A site that mixes exposed hydrocarbon with acidic side chains poses a double problem: a binder must cover the greasy surface closely while leaving the polar groups with water or with new partners. DNA-damage-inducible protein I from Enterobacterales offers such a site, and the binder considered here is a three-helix protein of 79 residues.

Target sequence: MRVEITLTKTAPLPAGAIEALRHELEKRIHKIYPDTPIQVRYASANSLTVMGAGKDDKDRISEILQETWESADDWFTAE

Starting binder: MSRLERAKEIAKRYAKKGREGSFGAFYIVFNFASAELIYYIKYGGLSKRDLKYAKEALQILDKALPYVLKADAEEAANN

Modelled complex:
């Protein structure tokens, strides 16, 4: 299983945001899927891809992703 | 409350916070939530109700972005 997220620069991301997001997702996802590679990078569009996963695992990843962005104030400091 | 109904309520919260000066947190939420909500709209098999919530959450973020960018630029100019 592999998780890839691309983010566009339409809304500018703060310095360190890509790595902070990757680190927080890695921490949360590895509690359930300890060997899953997580990639977060800039690209021309906002996208999510979950590879090598069945529907139930994709659904669980989606729940983790939503919980992560809903709590952005808790894990990211905008300086 | 459903997960997508919660997503809409959280989008409202970050739109307000973004206008009020939490620019970085808004930008993270805008980009990351957009990637996930677009995925749900296209591929999530959502009920009509949950599809409406996902679209409304995106609309809230899209409508807020220009105001947050303007507020951010104005704060930078006043430093």
């Amino acid at each position: 299983m592999r998780v890839e997220i691309t983010l566009t620069k339409t809304a500018p991301l703060p310095a360190g945001a890509i790595e902070a997001l990757r680190h927080e997702l890695e921490k949360r996802i590895h509690k359930i899927y300890p060997d899953t590679p997580i990639q977060v990078r800039y690209a021309s569009a906002n996208s999510l891809t979950v590879m090598g996963a069945g529907k139930d695992d994709k659904d669980r990843i989606s729940e983790i992703l939503q919980e992560t962005w809903e709590s952005a104030d808790d894990w990211f400091t905008a300086e | 409350m459903s997960r997508l109904e919660r997503a809409k309520e959280i989008a409202k919260r970050y739109a307000k916070k973004g206008r009020e000066g939490s620019f970085g947190a808004f930008y993270i939420v805008f980009n990351f939530a957009s990637a996930e909500l677009i995925y749900y709209i296209k591929y999530g098999g959502l009920s009509k109700r949950d599809l409406k919530y996902a679209k409304e959450a995106l609309q809230i973020l899209d409508k807020a972005l220009p105001y947050v960018l303007k507020a951010d630029a104005e704060e930078a100019a006043n430093n």

Every structure and outcome below is a computational prediction, and none has been measured in the laboratory.

In the starting model, binder helix 2 lies against the target's leucines and tryptophans, helix 1 meets target E70 and D73, and helix 3 touches the loop carrying target A11 and P12. Each mutant is made from the best design so far, called the parent, and compared with it. Residues belong to the binder unless marked as the target's.

## Mutant 1: A25L

A25L is predicted to be helpful. The alanine, on helix 2, only grazes target D73, whereas leucine reaches far enough to rest against both target A72 and D73. On helix 1, Y14 gains contact with target E70 and I10 loses contact with target W69. The larger side chain probably helps by covering surface that a methyl group leaves open. This mutant becomes the parent.

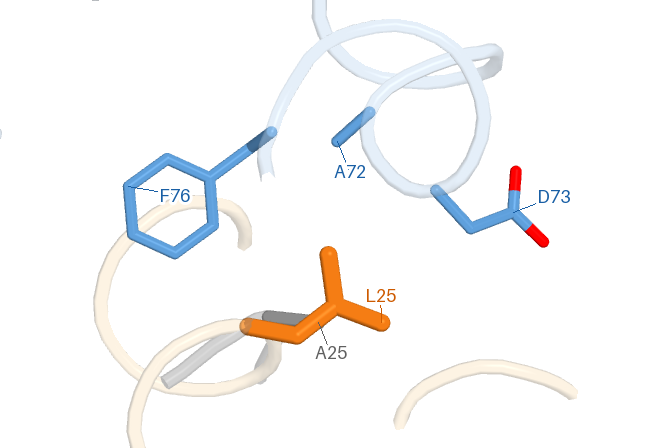
A25L beside target A72, D73 and F76, with the old side chain gray, the new one orange and the target's residues blue. Throughout, dashed lines are the polar contacts of just the one model drawn; only those that persist from model to model count as bonds in the text.

## Mutant 2: F32M/A33Y

With F32M/A33Y, the modelled interaction gets much weaker. F32 projects from helix 2 into a pocket lined by target L21, L25, L65, T68 and W69. Methionine keeps most of these neighbours but no longer reaches target L25, while tyrosine at 33 lies against target W69 as alanine does. A less well filled pocket or crowding by the new ring could be responsible, and the pair does not separate the two. Neither mutation is kept.

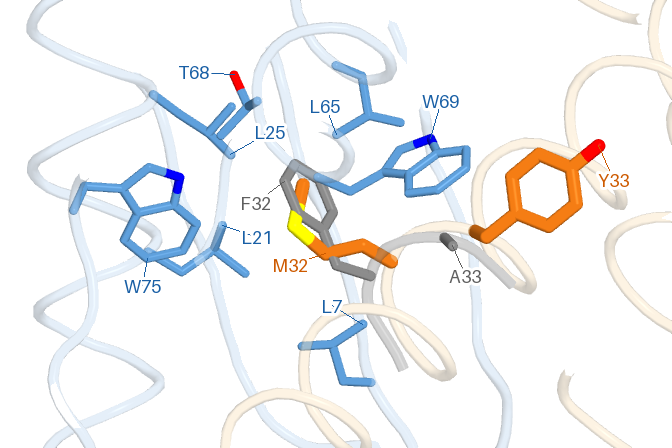
F32M/A33Y among target L21, L25, L65, T68 and W69.

## Mutant 3: A7P/L37F

The A7P/L37F mutant is predicted to bind far more weakly. In the parent, A7 on helix 1 rests on target W69, which L37 on helix 2 only brushes. The mutant cannot be placed reliably on the target, so its contacts are unknown. Proline lacks the amide hydrogen that a helix uses and may distort helix 1, although the bulkier residue at 37 could also contribute. The parent stands.

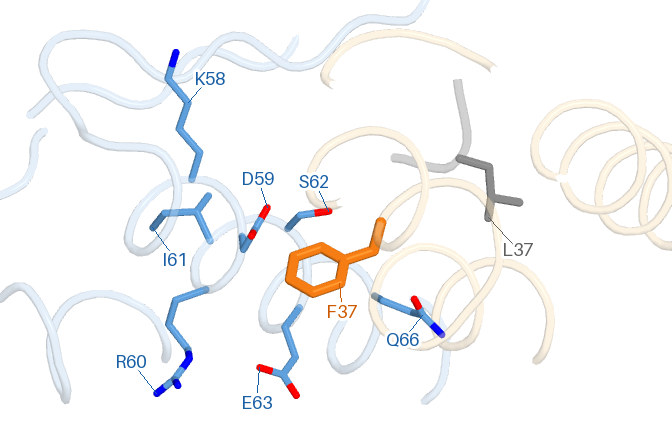
L37F laid onto the parent's pose, with target S62, E63 and Q66 among the residues drawn.

## Mutant 4: F32Y

F32Y is predicted to be very harmful. The parent's phenyl ring sits among target L21, L25, L65, T68 and W69, and adding a hydroxyl leaves no dependable binding arrangement. This largely nonpolar pocket probably lacks either room for the oxygen or a hydrogen-bond partner to repay its removal from water. Phenylalanine stays.

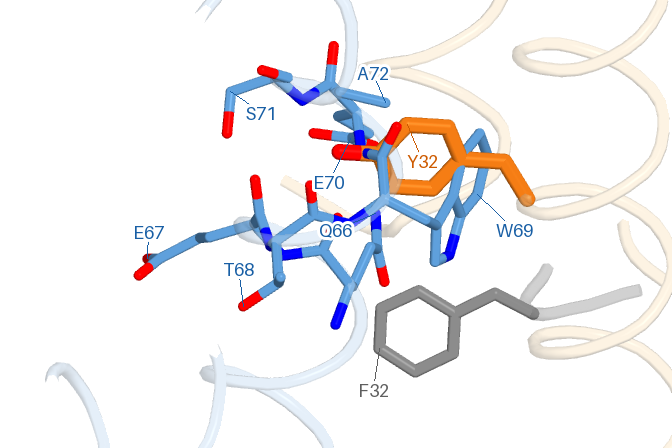
F32Y superimposed on the parent's pose, alongside target Q66 through A72.

## Mutant 5: N31S

The modelled interaction weakens sharply with N31S. Asparagine on helix 2 fits against target L7 and L13 and hydrogen-bonds to the backbone of target A11; with serine, the binder's position becomes uncertain. Serine is polar too, but is probably too short to make the same bond while filling the same space. N31 is retained.

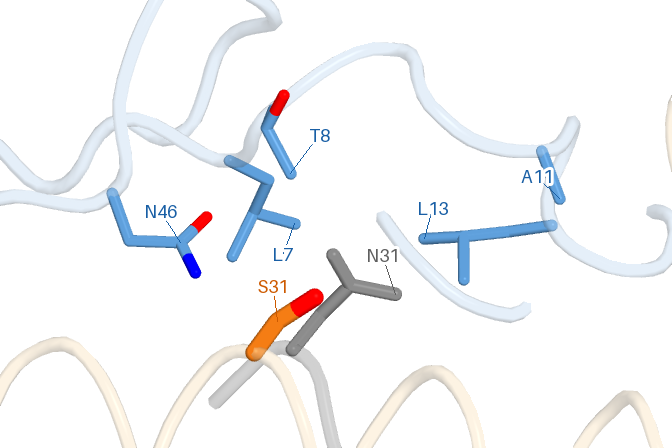
N31S near target L7, T8, A11, L13 and N46.

## Mutant 6: Y27Q/F32V

Y27Q/F32V is predicted to weaken binding greatly. Helix 2 gives up the ring that covers target A11 and P12 along with the ring in the leucine-lined pocket, and no convincing complex emerges. Valine is short and favors helices less than phenylalanine, while glutamine offers proline no flat face to lie on. Either loss might matter, and both mutations are dropped.

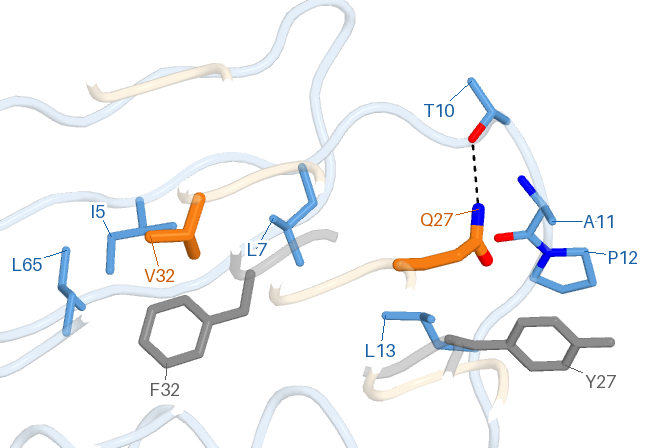
Y27Q/F32V with target I5, L7, A11, P12, L13 and L65.

## Mutant 7: F32D/A35T

Much weaker binding is also predicted for F32D/A35T. In the parent, F32 occupies its pocket and A35 lies against target N46 and S47; the mutant has no trustworthy placement. Burying a carboxylate among leucines is a likely penalty, but branched threonine may also fit poorly where alanine sits. The parent is unchanged.

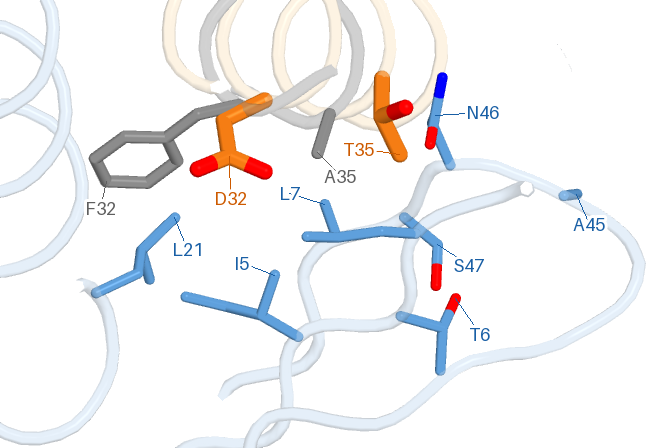
F32D/A35T laid onto the parent's pose, with target I5, L7, L21, N46 and S47.

## Mutant 8: I10T/E36W

The I10T/E36W mutant is predicted to bind much more tightly. E36 on helix 2 hydrogen-bonds to target S62 and W69 and lies against target L65 and Q66. Tryptophan keeps that packing, bonds to both the side chain and backbone of target S62, and trades the bond to target W69 for close contact with it. On helix 1, T10 touches target W69 as well as E70, where isoleucine touches only the latter, and R13 gains a bond to the backbone of target E70.

An indole plausibly suits this spot because it combines a broad nonpolar face with a hydrogen-bond donor, and its arrival removes a negative charge near an acidic helix. Neither mutation is tested alone, however, so the credit belongs to the pair. Both pass into the new parent.

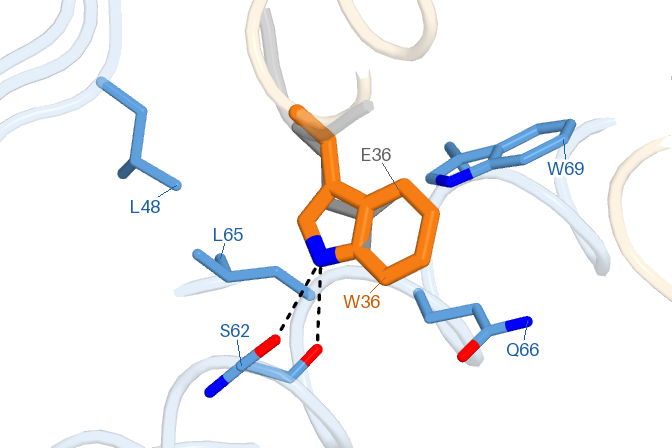
E36W among target L48, S62, L65, Q66 and W69.

## Mutant 9: S34T/Y40M

S34T/Y40M is predicted to be strongly harmful. On the parent's helix 2, S34 contacts target N46 and Y40 just skims target S62, while the mutant finds no well-defined position. Such modest contacts do not explain so large a loss, though threonine's extra methyl group might crowd its neighbours. Neither change is adopted.

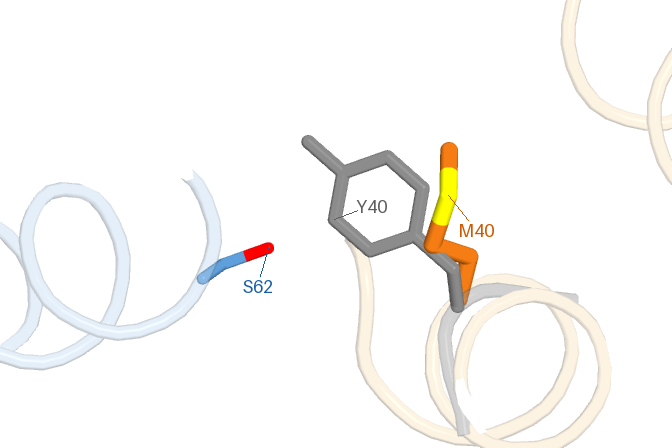
Y40M superimposed on the parent's pose near target S62.

## Mutant 10: L25S/I28L/I38V

L25S/I28L/I38V is predicted to be harmless, but brings no gain. Serine at 25 gives up the packing on target A72 and D73 for glancing contact with target F76 and A78. Leucine at 28 keeps target L13, W75 and F76 as neighbours but loses target A17, and valine at 38 drops a marginal touch on target N46. Elsewhere, Y39 reaches target V50 and Y14 loses a bond to target D73. Small gains and losses may cancel, and the parent is kept.

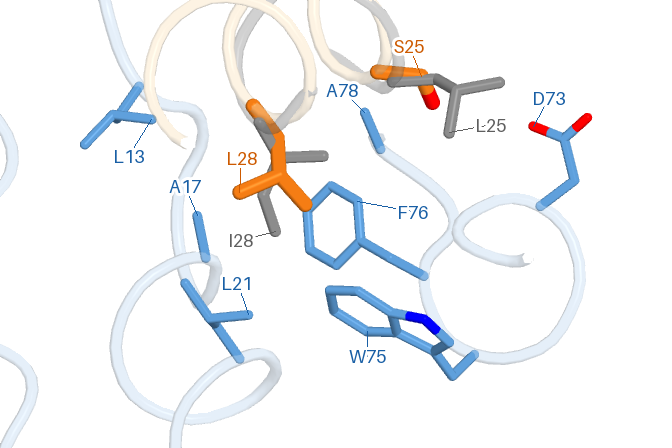
L25S and I28L with target L13, A17, D73, W75, F76 and A78.

## Mutant 11: T10V/I28V/K63E

With T10V/I28V/K63E, the modelled interaction becomes far weaker. The parent's T10 contacts target W69 and E70, I28 nestles among target L13, A17, W75 and F76, and K63 on helix 3 has no lasting target contact. The mutant yields no reliable complex. A lost hydroxyl, a shortened hydrophobic side chain and added negative charge are all possible causes, and none of the mutations is carried forward.

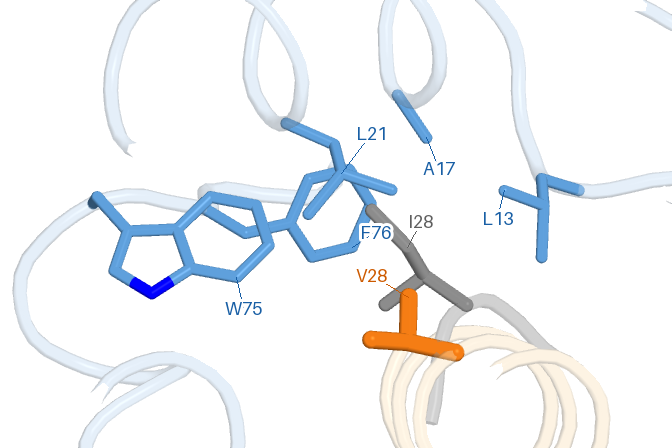
I28V among target L13, A17, L21, W75 and F76.

## Mutant 12: R6H/L65F

Predicted binding is essentially unchanged by R6H/L65F. Histidine on helix 1 replaces arginine's salt bridge to target E70 with a hydrogen bond. Phenylalanine on helix 3 extends leucine's contact with target A11 to target T10. Meanwhile, N31 gains a bond to the backbone of target T8, but I28 and F30 lose some packing. The contacts seem to be redistributed without net benefit, so the parent remains.

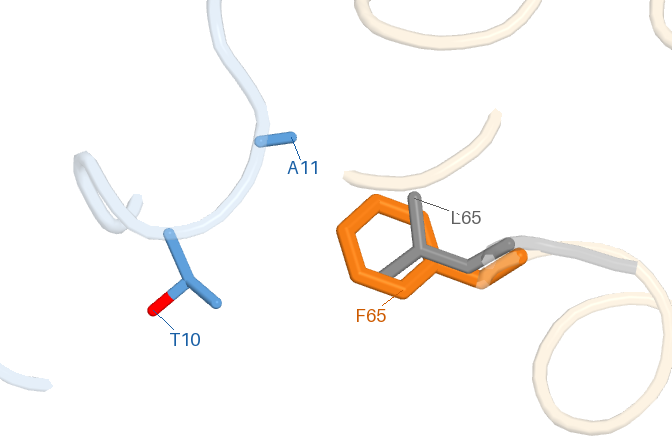
Binder mutation L65F beside target T10 and A11.

## Mutant 13: I28L/F30Y/Y40M

The modelled interaction gets stronger with I28L/F30Y/Y40M. Leucine at 28 exchanges target A17 for target L21, which also lines the F32 pocket, and keeps target L13, W75 and F76. Y30 covers target A11 as phenylalanine does, and M40, like tyrosine, hardly meets target S62. K17 and Y39 gain packing on target D73 and V50 respectively, while W36 loses its bond to the side chain of target S62.

More continuous hydrophobic packing may account for the gain, but I28L also occurs in neutral mutant 10 and cannot take the credit alone. The tolerance of Y40M here casts suspicion on S34T in mutant 9. All three mutations enter the parent.

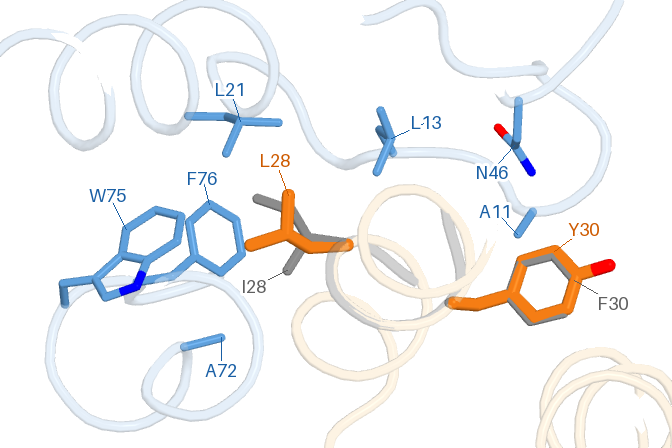
I28L and F30Y with target A11, L13, L21, W75 and F76.

## Mutant 14: A7G/L25N/F32M

The A7G/L25N/F32M mutant is predicted to bind about as tightly as the parent. Glycine loosens the contact of position 7 with target W69. Asparagine at 25 replaces leucine's packing with hydrogen bonds to target D73 and the backbone of target F76 and A78. Methionine at 32 keeps target L21, T68 and W69, loses target I5, L25 and L65, and gains target W75.

The pocket can therefore accept methionine in this setting, perhaps because other contacts compensate. This hints that A33Y contributes to the loss in mutant 2, although the parents differ. The mutations are not retained.

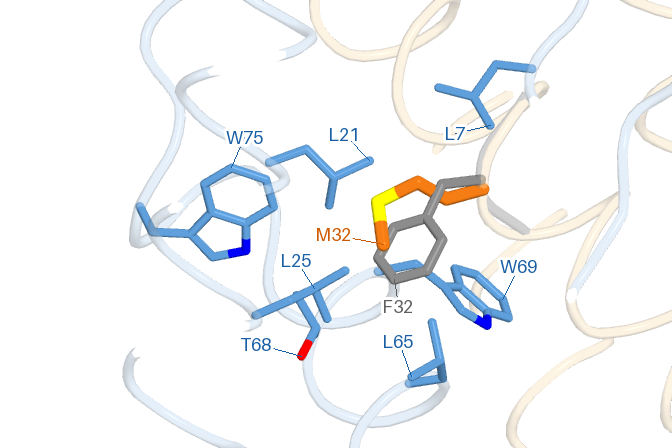
F32M among target L21, L25, L65, T68, W69 and W75.

## Mutant 15: R3T

R3T is predicted to be harmless. Near the start of helix 1, arginine hydrogen-bonds to target S62 and Q66 and lies against target E63. Threonine keeps only the bond from its own backbone to target Q66, while W36 regains its bond to the side chain of target S62. Arginine's bonds may be worth little here because water competes for them. With no advantage predicted, R3 stays.

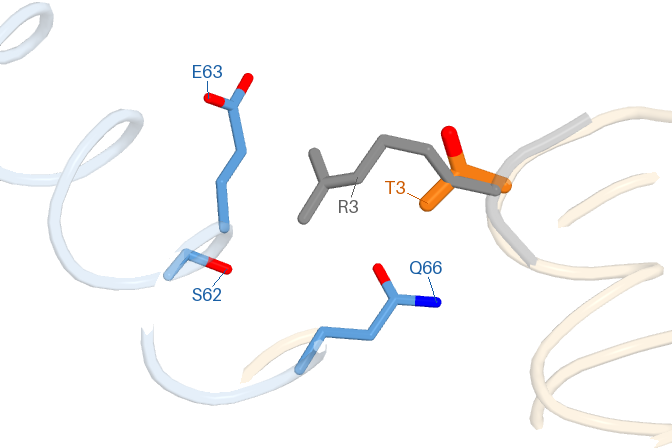
R3T beside target S62, E63 and Q66.

## Mutant 16: Y14R/A35G

Y14R/A35G is predicted to be highly harmful. Y14 on helix 1 lies against target E70 and D73 and hydrogen-bonds to the backbone of target E70, A72 and D73, as well as to the aspartate side chain. A35 fits against target N46 and S47. The mutant has no credible docked arrangement. Arginine suits the local charge but may not reproduce the ring's geometry, and glycine removes a packing methyl group and may loosen helix 2. Both are set aside.

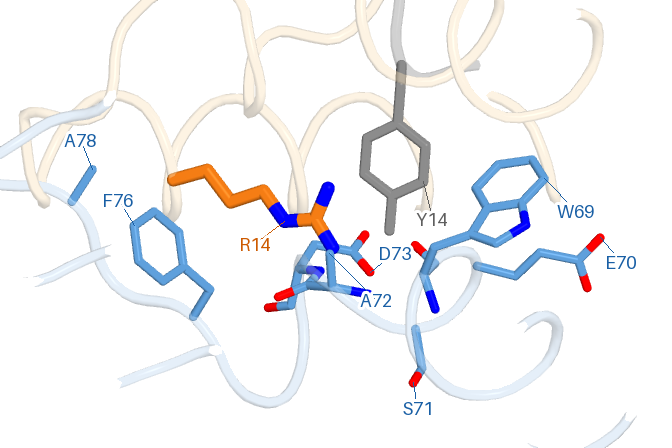
Y14R laid onto the parent's pose, with target W69, E70, A72 and D73.

## The design and its site

The best design overall is mutant 13, which carries I10T/A25L/I28L/F30Y/E36W/Y40M and is predicted to bind much more tightly than the starting binder.

Final binder: MSRLERAKETAKRYAKKGREGSFGLFYLVYNFASAWLIYMIKYGGLSKRDLKYAKEALQILDKALPYVLKADAEEAANN

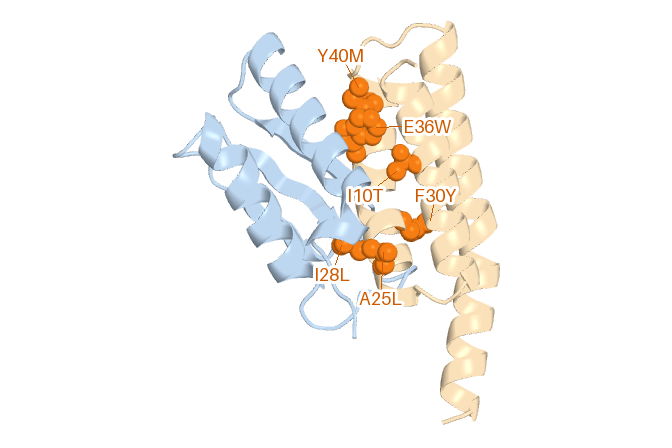
The whole final complex, with the target pale blue, the binder pale orange and side chains that differ from the start as orange spheres.

The predictions favor a hydrophobic face on helix 2, with phenylalanine at 32 in the leucine-lined pocket and leucine or isoleucine at 28 against target W75 and F76. They also favor tryptophan at 36 together with threonine at 10, both touching target W69. For polar recognition they favor asparagine at 31, which reaches the backbone of target A11, and the best models keep Y14 against target E70 and D73 and small residues at 33 to 35.

The margins appear more permissive. Leucine improves on alanine at 25, where polar residues are also tolerated in combination, and positions 3, 6 and 65 accept the substitutions tried. The clearest things to avoid are a tyrosine at 32 and a serine at 31. Combined mutations argue, less directly, against a charged or short side chain at 32, proline within helix 1, and added bulk at 33 to 35.